Mutating a minibinder against acylphosphatase

The target was acylphosphatase: MEKSSILAYVHGMVQGVGFRFFTHRTASALGLSGYVKNLPDGRVEVVAEGPRDKLEELVQRLKEGPGGGEVEDVQVEWKSYKNRFDGFSIERSIF

The starting minibinder was: EEERRRREERRRRARRHIQAIEEGYINSLEEERRARERGEELGEEEKRRVKEREARKLRERGVEVEEEIIEESEDPNEFFEEVLRRFEEEQRRQ

In silico complex, binder last:
């Protein structure tokens, strides 16, 4: 299966609703590597690498989001796989 | 106007509580990572200590954490899932 990479930006009511928790569980269960973090402007950034079909599944799950949030848009950039990560992590926000 | 302000305050408080729950979850993942770096997994006593510590932190920030969640969850991940589930259920009743 072809491996790929994505950089996704999630817009909406997506911070403070358990989104990073949801994303970490989802990406880990799909066997993807990368990270999720809250951005100062209210968006959530997700970088993920792995099999393309699993990345597409992750994108669909991001569009749904956790029950407490409201996702308005998911912007996705597809990139070459670089094998940059060991597992999937949540990055702390300092804002 | 007054009613709108009250709804905004409730939403802000709920977000702070969810943020506290997420922070605790991140802390527990760090504990699991550190154990793996030592070639170990968290033992039952360590799992309980993590759950008790994080429950205390959550309570200090106003998050309701019943003792049964500590006792009934198998590990810290399950603990945080149940804390969040109960909090979300409580919010729906309001």
């Amino acid at each position: 299966m072809e491996k790929s990479s994505i950089l996704a930006y999630v817009h909406g009511m997506v911070q403070g609703v358990g989104f990073r928790f949801f994303t970490h569980r989802t990406a880990s269960a799909l066997g993807l590597s990368g990270y999720v973090k809250n951005l100062p402007d209210g968006r959530v950034e997700v970088v993920a690498e792995g099999p393309r079909d699993k990345l597409e599944e992750l994108v669909q799950r991001l569009k749904e989001g956790p029950g407490g949030g409201e996702v308005e848009d998911v912007q996705v950039e597809w990139k070459s796989y670089k094998n940059r990560f060991d597992g999937f992590s949540i990055e702390r926000s300092i804002f | 106007e007054e009613e709108r302000r009250r709804r905004e305050e409730r939403r802000r408080r709920a977000r702070r509580h969810i943020q506290a729950i997420e922070e605790g979850y991140i802390n527990s993942l760090e504990e699991e990572r550190r154990a793996r770096e030592r070639g170990e997994e968290l033992g039952e006593e360590e799992k309980r200590r993590v759950k008790e510590r994080e429950a205390r932190k959550l309570r200090e920030r106003g998050v309701e954490v019943e003792e049964e969640i500590i006792e009934e969850s198998e590990d810290p991940n399950e603990f945080f899932e149940e804390v969040l589930r109960r909090f979300e259920e409580e919010q729906r009743r309001q």

All structures and binding effects here were computed rather than measured, and may be mistaken.

1. The first variant, p.Glu22Gly/p.Glu23Ile/p.Ile26Trp, altered helix 1 of the binder. Glu22 had hydrogen-bonded to the target backbone at Gly18 and Arg20 and formed a salt bridge with Arg20. Glu23 had grazed target Arg92, while Ile26 lay against target Ile90 and Arg92. The model said the mutations weakened the interface, so the starting sequence remained the working design. No reliable binding arrangement emerged. Losing the carboxylate, loosening the helix with glycine or crowding the surface with tryptophan could each have contributed.

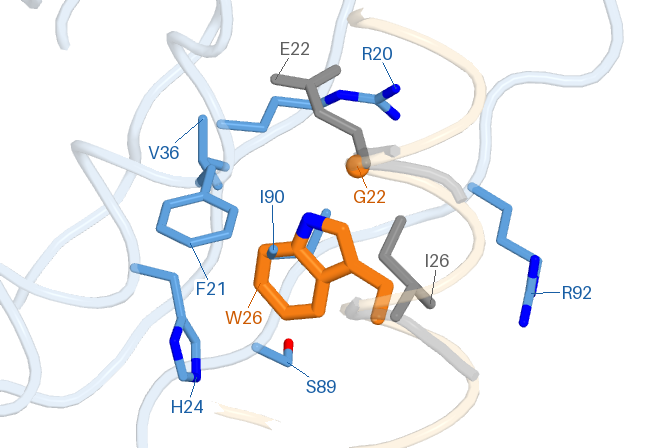
Mutations p.Glu22Gly/p.Ile26Trp are overlaid on the earlier pose near target Arg20, Ile90 and Arg92, with old side chains gray, new ones orange and target residues blue. The close-ups each come from a single predicted structure, whose polar contacts are dashed; the text counts only contacts that most of the models share.

2. Mutation p.Glu22Asn changed only the glutamate that engaged the target's backbone and Arg20 side chain. For this variant, predicted binding strength shrank greatly, and it was discarded. The binder could not be placed with confidence. Asparagine can form hydrogen bonds but is shorter and uncharged, which suggested that the site needed glutamate's reach, its charge or both.

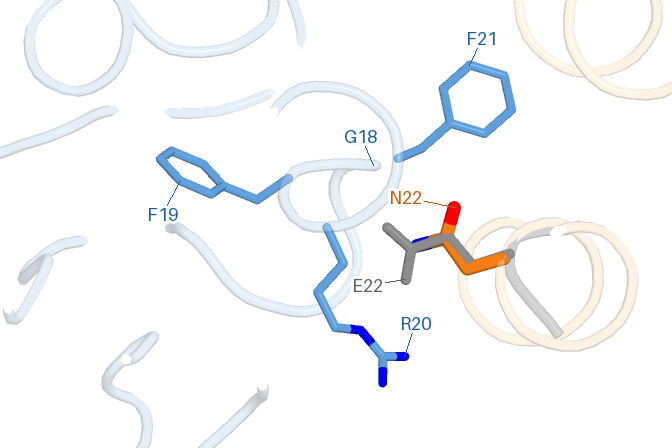
Mutation p.Glu22Asn is overlaid on the earlier pose beside target Gly18, Phe19, Arg20 and Phe21.

3. In helix 4, p.Leu84Met replaced a leucine that had no consistent contact with the target. Much tighter binding was computed, and this variant became the working design. Met84 rested against target Phe21, a residue that binder Glu22 now also leaned on and that binder Phe80 largely released. The flexible, unbranched methionine may have fitted the aromatic ring better than leucine did.

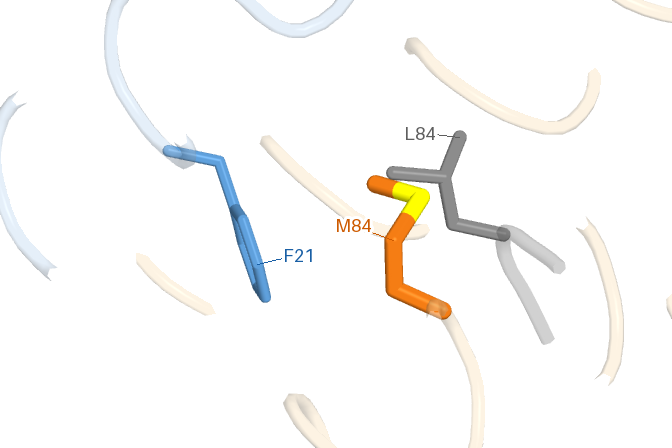
Mutation p.Leu84Met is shown with target Phe21.

4. Variant p.Glu22Asp/p.Tyr25Trp/p.Glu81Val changed three binder residues touching target Phe21. Glu22 also held target Arg20, and Tyr25, in helix 1, met target Ile90 and hydrogen-bonded to target His24; Glu81 approached from helix 4. The model indicated a severely weakened interface, and the working design stood. No dependable pose was found. Aspartate kept the charge but may have fallen short of the target backbone, although the bulkier tryptophan and the valine could not be judged separately.

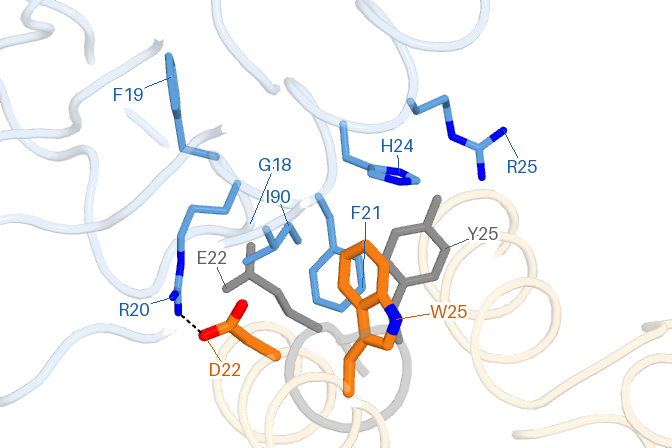
Mutations p.Glu22Asp/p.Tyr25Trp are shown with target Arg20, Phe21, His24 and Ile90.

5. Variant p.Glu22Gln/p.Tyr25His/p.Leu29Pro replaced the same glutamate and tyrosine along with Leu29, which lay farther along helix 1 against target His24 and Ile90. Predicted binding strength fell sharply, and nothing was kept. The binder's position became uncertain. Glutamine preserved length without charge, histidine offered a smaller ring, and proline tends to disrupt helices, so all three were plausible causes.

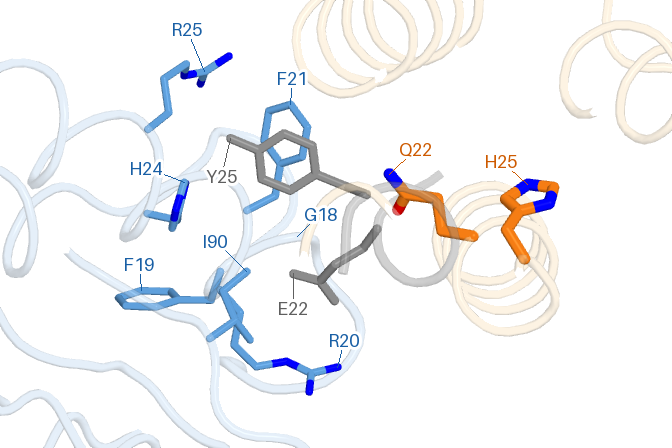
Mutations p.Glu22Gln/p.Tyr25His are superimposed on the earlier pose near target Arg20, Phe21 and His24.

6. In p.Ile18Leu/p.Glu66Pro/p.Met84Leu, the replaced residues were spread across the binder. Ile18 in helix 1 had touched target Val17, Glu66 sat in a loop without lasting target contact, and Met84 had met target Phe21. Much weaker binding was computed, and the variant was dropped. Yet Leu18 and Leu84 retained those partners, and binder Ile21 and Phe80 gained contact with target Phe21. The contacts therefore did not explain the loss. Giving up methionine was a reasonable suspect after variant 3, though proline might also have strained the loop.

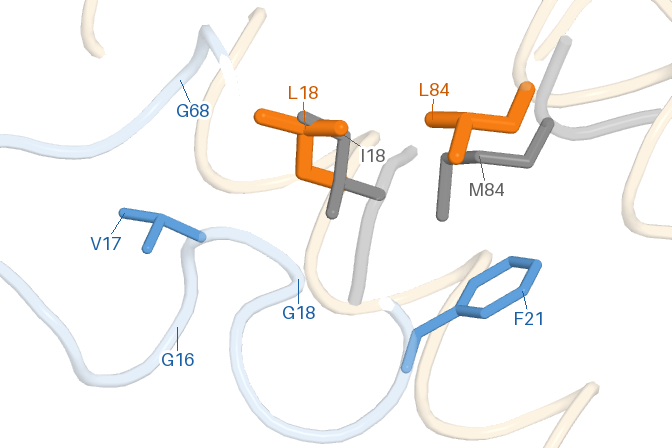
Mutations p.Ile18Leu/p.Met84Leu are shown with target Val17 and Phe21.

7. Variant p.Glu22Gln/p.Tyr25Ile/p.Glu81Phe revisited three residues around target Phe21, including the partners of target Arg20 and His24. According to the model, the interface weakened greatly, so the working design was unchanged. No credible complex was obtained. Glutamine could not form a salt bridge, nor isoleucine a side-chain hydrogen bond, and the added aromatic ring apparently failed to compensate.

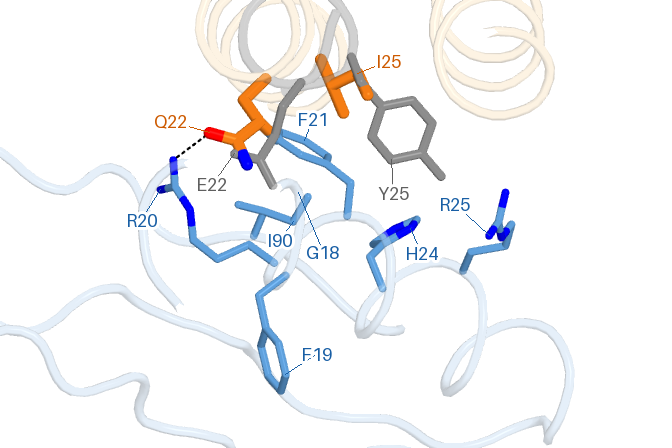
Mutations p.Glu22Gln/p.Tyr25Ile are shown with target Arg20, Phe21, His24 and Ile90.

8. Next came p.Glu22Asp/p.Leu29Tyr/p.Phe80Glu. Glu22 had bonded to the target backbone at Arg20 and Phe21, Leu29 had covered target His24 and Ile90, and Phe80 in helix 4 had only brushed target Phe21. Expected binding strength shrank steeply, and the variant was set aside. Its contacts could not be assigned reliably. A shortened acid was again a possible cause, as were extra bulk at position 29 and a charge at the formerly hydrophobic position 80.

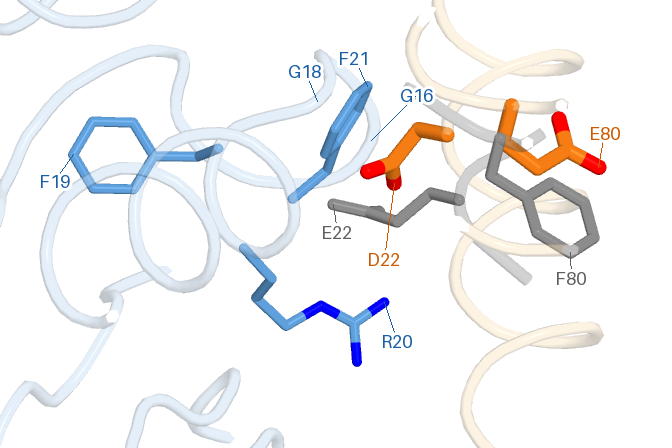
Mutations p.Glu22Asp/p.Phe80Glu are shown with target Gly18, Arg20 and Phe21.

9. Variant p.Glu22Trp/p.Tyr25Met/p.Leu29Gln changed the face of helix 1 that met target Arg20, Phe21, His24 and Ile90. Far weaker binding was computed, and none of the mutations was retained. The model found no convincing placement. Tryptophan probably suited the carboxylate's site poorly, while the other changes removed an aromatic ring and made a hydrophobic contact residue polar.

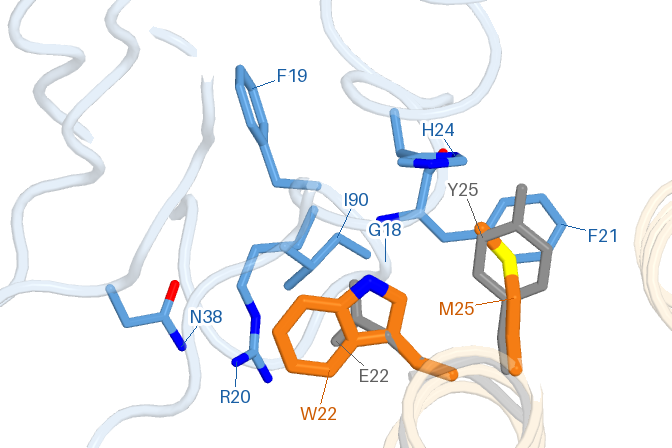
Mutations p.Glu22Trp/p.Tyr25Met are overlaid on the earlier pose near target Arg20, Phe21, His24 and Ile90.

10. In p.Arg15Glu/p.Glu22Phe/p.Met84Glu, the helix 1 residue Arg15 had only skimmed target Met13, Gly16 and Val17, whereas Glu22 and Met84 both sat against target Phe21. The model said the interface weakened drastically, and the working design stayed. No trustworthy pose resulted. Acids added elsewhere apparently could not replace the one at position 22, and a charged residue at position 84 was probably a poor partner for the target's ring.

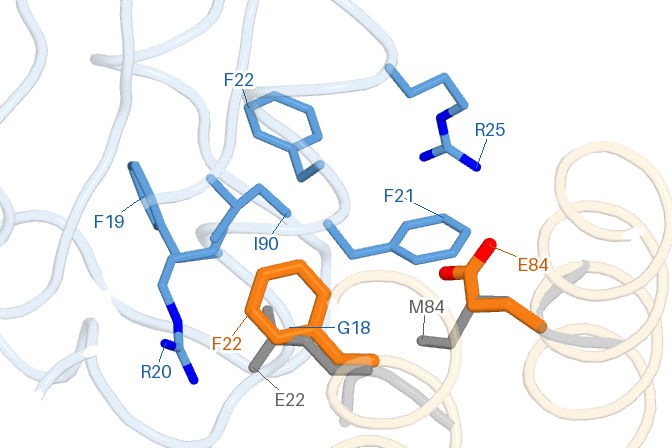
Mutations p.Glu22Phe/p.Met84Glu are superimposed on the earlier pose near target Arg20, Phe21 and Arg25.

11. Mutation p.Phe80Met replaced the helix 4 ring that lightly touched target Phe21. For this variant, predicted binding strength shrank, and it was not adopted. Met80 made a similarly marginal contact, so the interface offered no clear explanation. A change in the binder's own packing was one possibility.

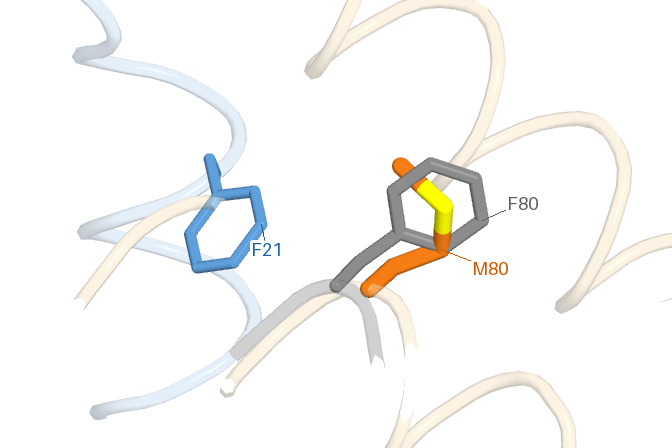
Mutation p.Phe80Met is shown with target Phe21.

12. Variant p.Arg15Asp/p.Gln19Thr/p.Ile26Lys lay wholly in helix 1. Arg15 had been at the fringe of the interface, Gln19 had touched target Gly16, and Ile26 had rested on target Ile90. Much weaker binding was computed, and the variant was rejected. The pose was unreliable even with Glu22 present. Lysine may have been unwelcome beside the target's hydrophobic Ile90 and positive Arg92, while aspartate and threonine may have destabilized the helix.

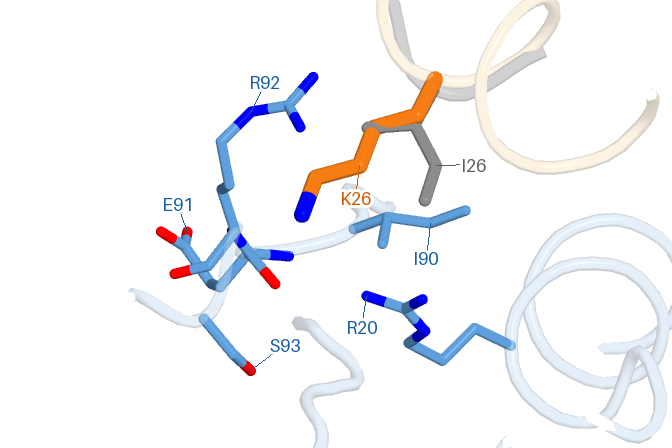
Mutation p.Ile26Lys is overlaid on the earlier pose near target Arg20, Ile90 and Arg92.

13. Variant p.Arg61Ala/p.Phe80Met/p.Glu81Val combined a helix 2 position lacking steady target contact with two in helix 4. Phe80 had grazed target Phe21, and Glu81 had lain against it. The model said the mutations strengthened the interface, and all three entered the working design. Val81 contacted target Phe21 and Arg25, while Ala61 and Met80 had no consistent target partner. Valine plausibly offered a better nonpolar surface to the ring and to the arginine's aliphatic stem. Since p.Phe80Met alone had been unfavorable, the gain probably involved the other mutations, but neither was tested alone.

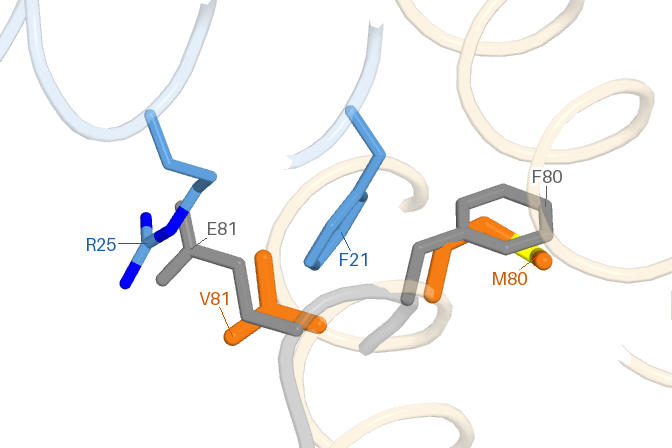
Mutations p.Phe80Met/p.Glu81Val are shown with target Phe21 and Arg25.

14. In p.Arg15Phe/p.Ile18Arg/p.Ile26Leu, Arg15 had brushed target Gly16 and Val17, Ile18 had leaned on that valine, and Ile26 had met target Ile90 and Arg92. Modelled binding strength dropped greatly, and the mutations were abandoned. The binder had no well-defined placement. Arginine beside the target's valine probably spoiled a hydrophobic contact, although the new ring and leucine's different branching could also have mattered.

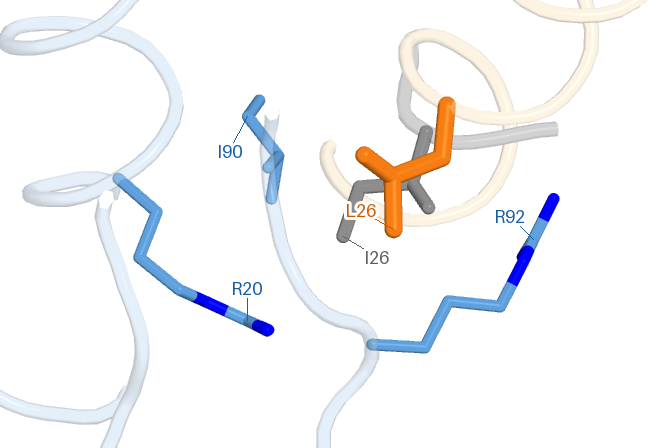
Mutation p.Ile26Leu is shown with target Arg20, Ile90 and Arg92.

15. Mutation p.Tyr25Leu isolated the tyrosine that touched target Phe21, His24, Arg25 and Ile90 and hydrogen-bonded to the histidine. Far weaker binding was computed, so tyrosine stayed. Leu25 still reached target Phe21, His24 and Ile90, but lost the hydrogen bond and the contact with target Arg25. Elsewhere, binder Ile21 met target Phe21, and binder Arg36 formed a salt bridge with target Asp86, without making up the loss. Hydrophobicity alone seemed insufficient at position 25; the broad ring, its hydroxyl or both were probably needed.

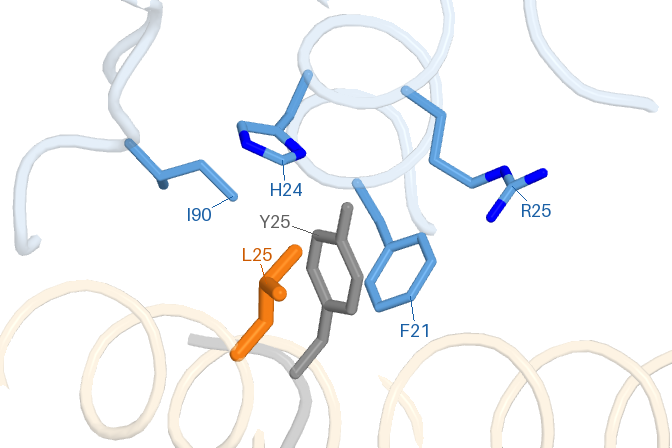
Mutation p.Tyr25Leu is shown with target Phe21, His24, Arg25 and Ile90.

16. Mutation p.Phe87His changed a helix 4 residue with no persistent target contact. The model said it left the interface essentially intact, and the working design kept phenylalanine. His87 did not engage the target either, which probably explained why a more polar ring made little difference.

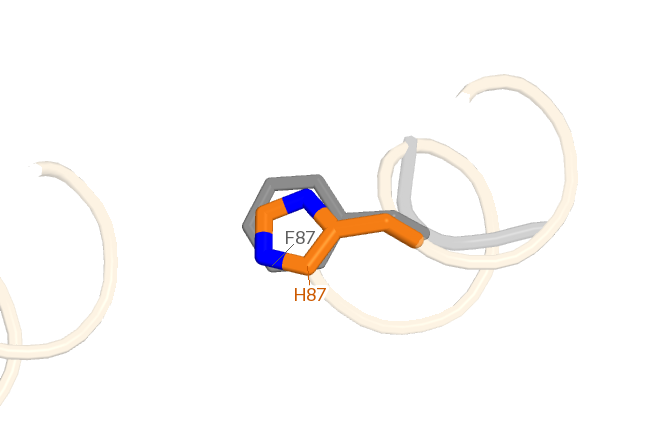
Mutation p.Phe87His is shown with no target residue near enough to be drawn.

17. In p.Ile18Leu/p.Glu22Asp/p.Val81Glu, Ile18 had touched target Val17, and Val81 target Phe21 and Arg25. Glu22 had hydrogen-bonded to the target backbone at Phe19, Arg20 and Phe21, besides making its salt bridge. Predicted binding strength shrank severely, and the variant was discarded. No secure pose remained, as with every earlier replacement of Glu22. Aspartate's shorter reach was the likeliest cause, though restoring glutamate at position 81 may have added to the loss.

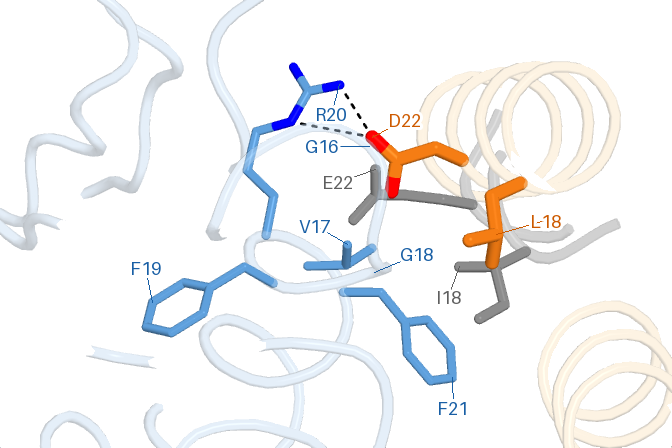
Mutations p.Ile18Leu/p.Glu22Asp are shown with target Val17, Phe19, Arg20 and Phe21.

18. Mutation p.Ile18Leu, on its own, replaced the isoleucine resting on target Val17. Essentially unaltered binding was computed, and isoleucine was retained. Leu18 kept the same contact, suggesting that either branched hydrophobic side chain served. This also implied that the losses in variants 6 and 17 came mainly from their other mutations.

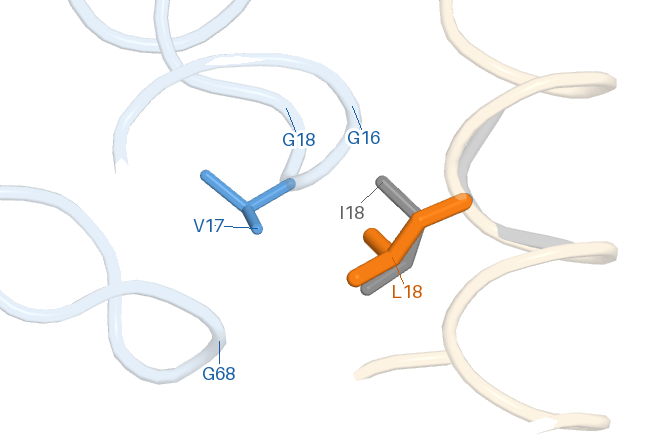
Mutation p.Ile18Leu is shown with target Gly16, Val17 and Gly18.

The best design overall was variant 13, which carried p.Arg61Ala/p.Phe80Met/p.Glu81Val/p.Leu84Met relative to the start. Its interface was modelled with confidence, and its predicted binding was far better than that of the starting minibinder.

Its sequence was: EEERRRREERRRRARRHIQAIEEGYINSLEEERRARERGEELGEEEKRRVKEREARKLREAGVEVEEEIIEESEDPNEFMVEVMRRFEEEQRRQ

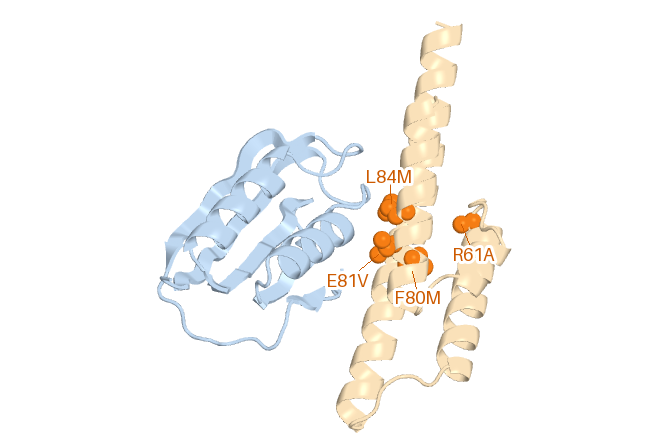
The whole final complex is shown with the target pale blue, the binder pale orange and the side chains that differ from the start as orange spheres.

Against this target, the predictions favored a binder built around two helix 1 residues. Position 22 called for glutamate, apparently because its carboxylate could reach both the target backbone from Phe19 to Phe21 and the Arg20 side chain. Position 25 called for tyrosine, which spread across target Phe21, His24, Arg25 and Ile90 and hydrogen-bonded to the histidine. Every variant replacing either was predicted to bind more weakly, although only asparagine at 22 and leucine at 25 were tested singly.

Around this pair, the predictions favored nonpolar side chains. Helix 4 did best with methionine at 84 against target Phe21 and, less certainly, valine at 81 against target Phe21 and Arg25. Isoleucine or leucine at 18 suited target Val17. Binder Ile26 and Leu29 covered target Ile90, though both were changed only in combinations. At the polar edge of the final interface, binder Glu23 and Glu30 formed salt bridges with target Arg92 and binder Asn27 hydrogen-bonded to it, contacts whose individual worth was not tested. The predictions argued against shortening, neutralizing or enlarging Glu22, against exchanging Tyr25 for an aliphatic residue and, more tentatively, against placing charges at hydrophobic binder positions 18, 26 and 84.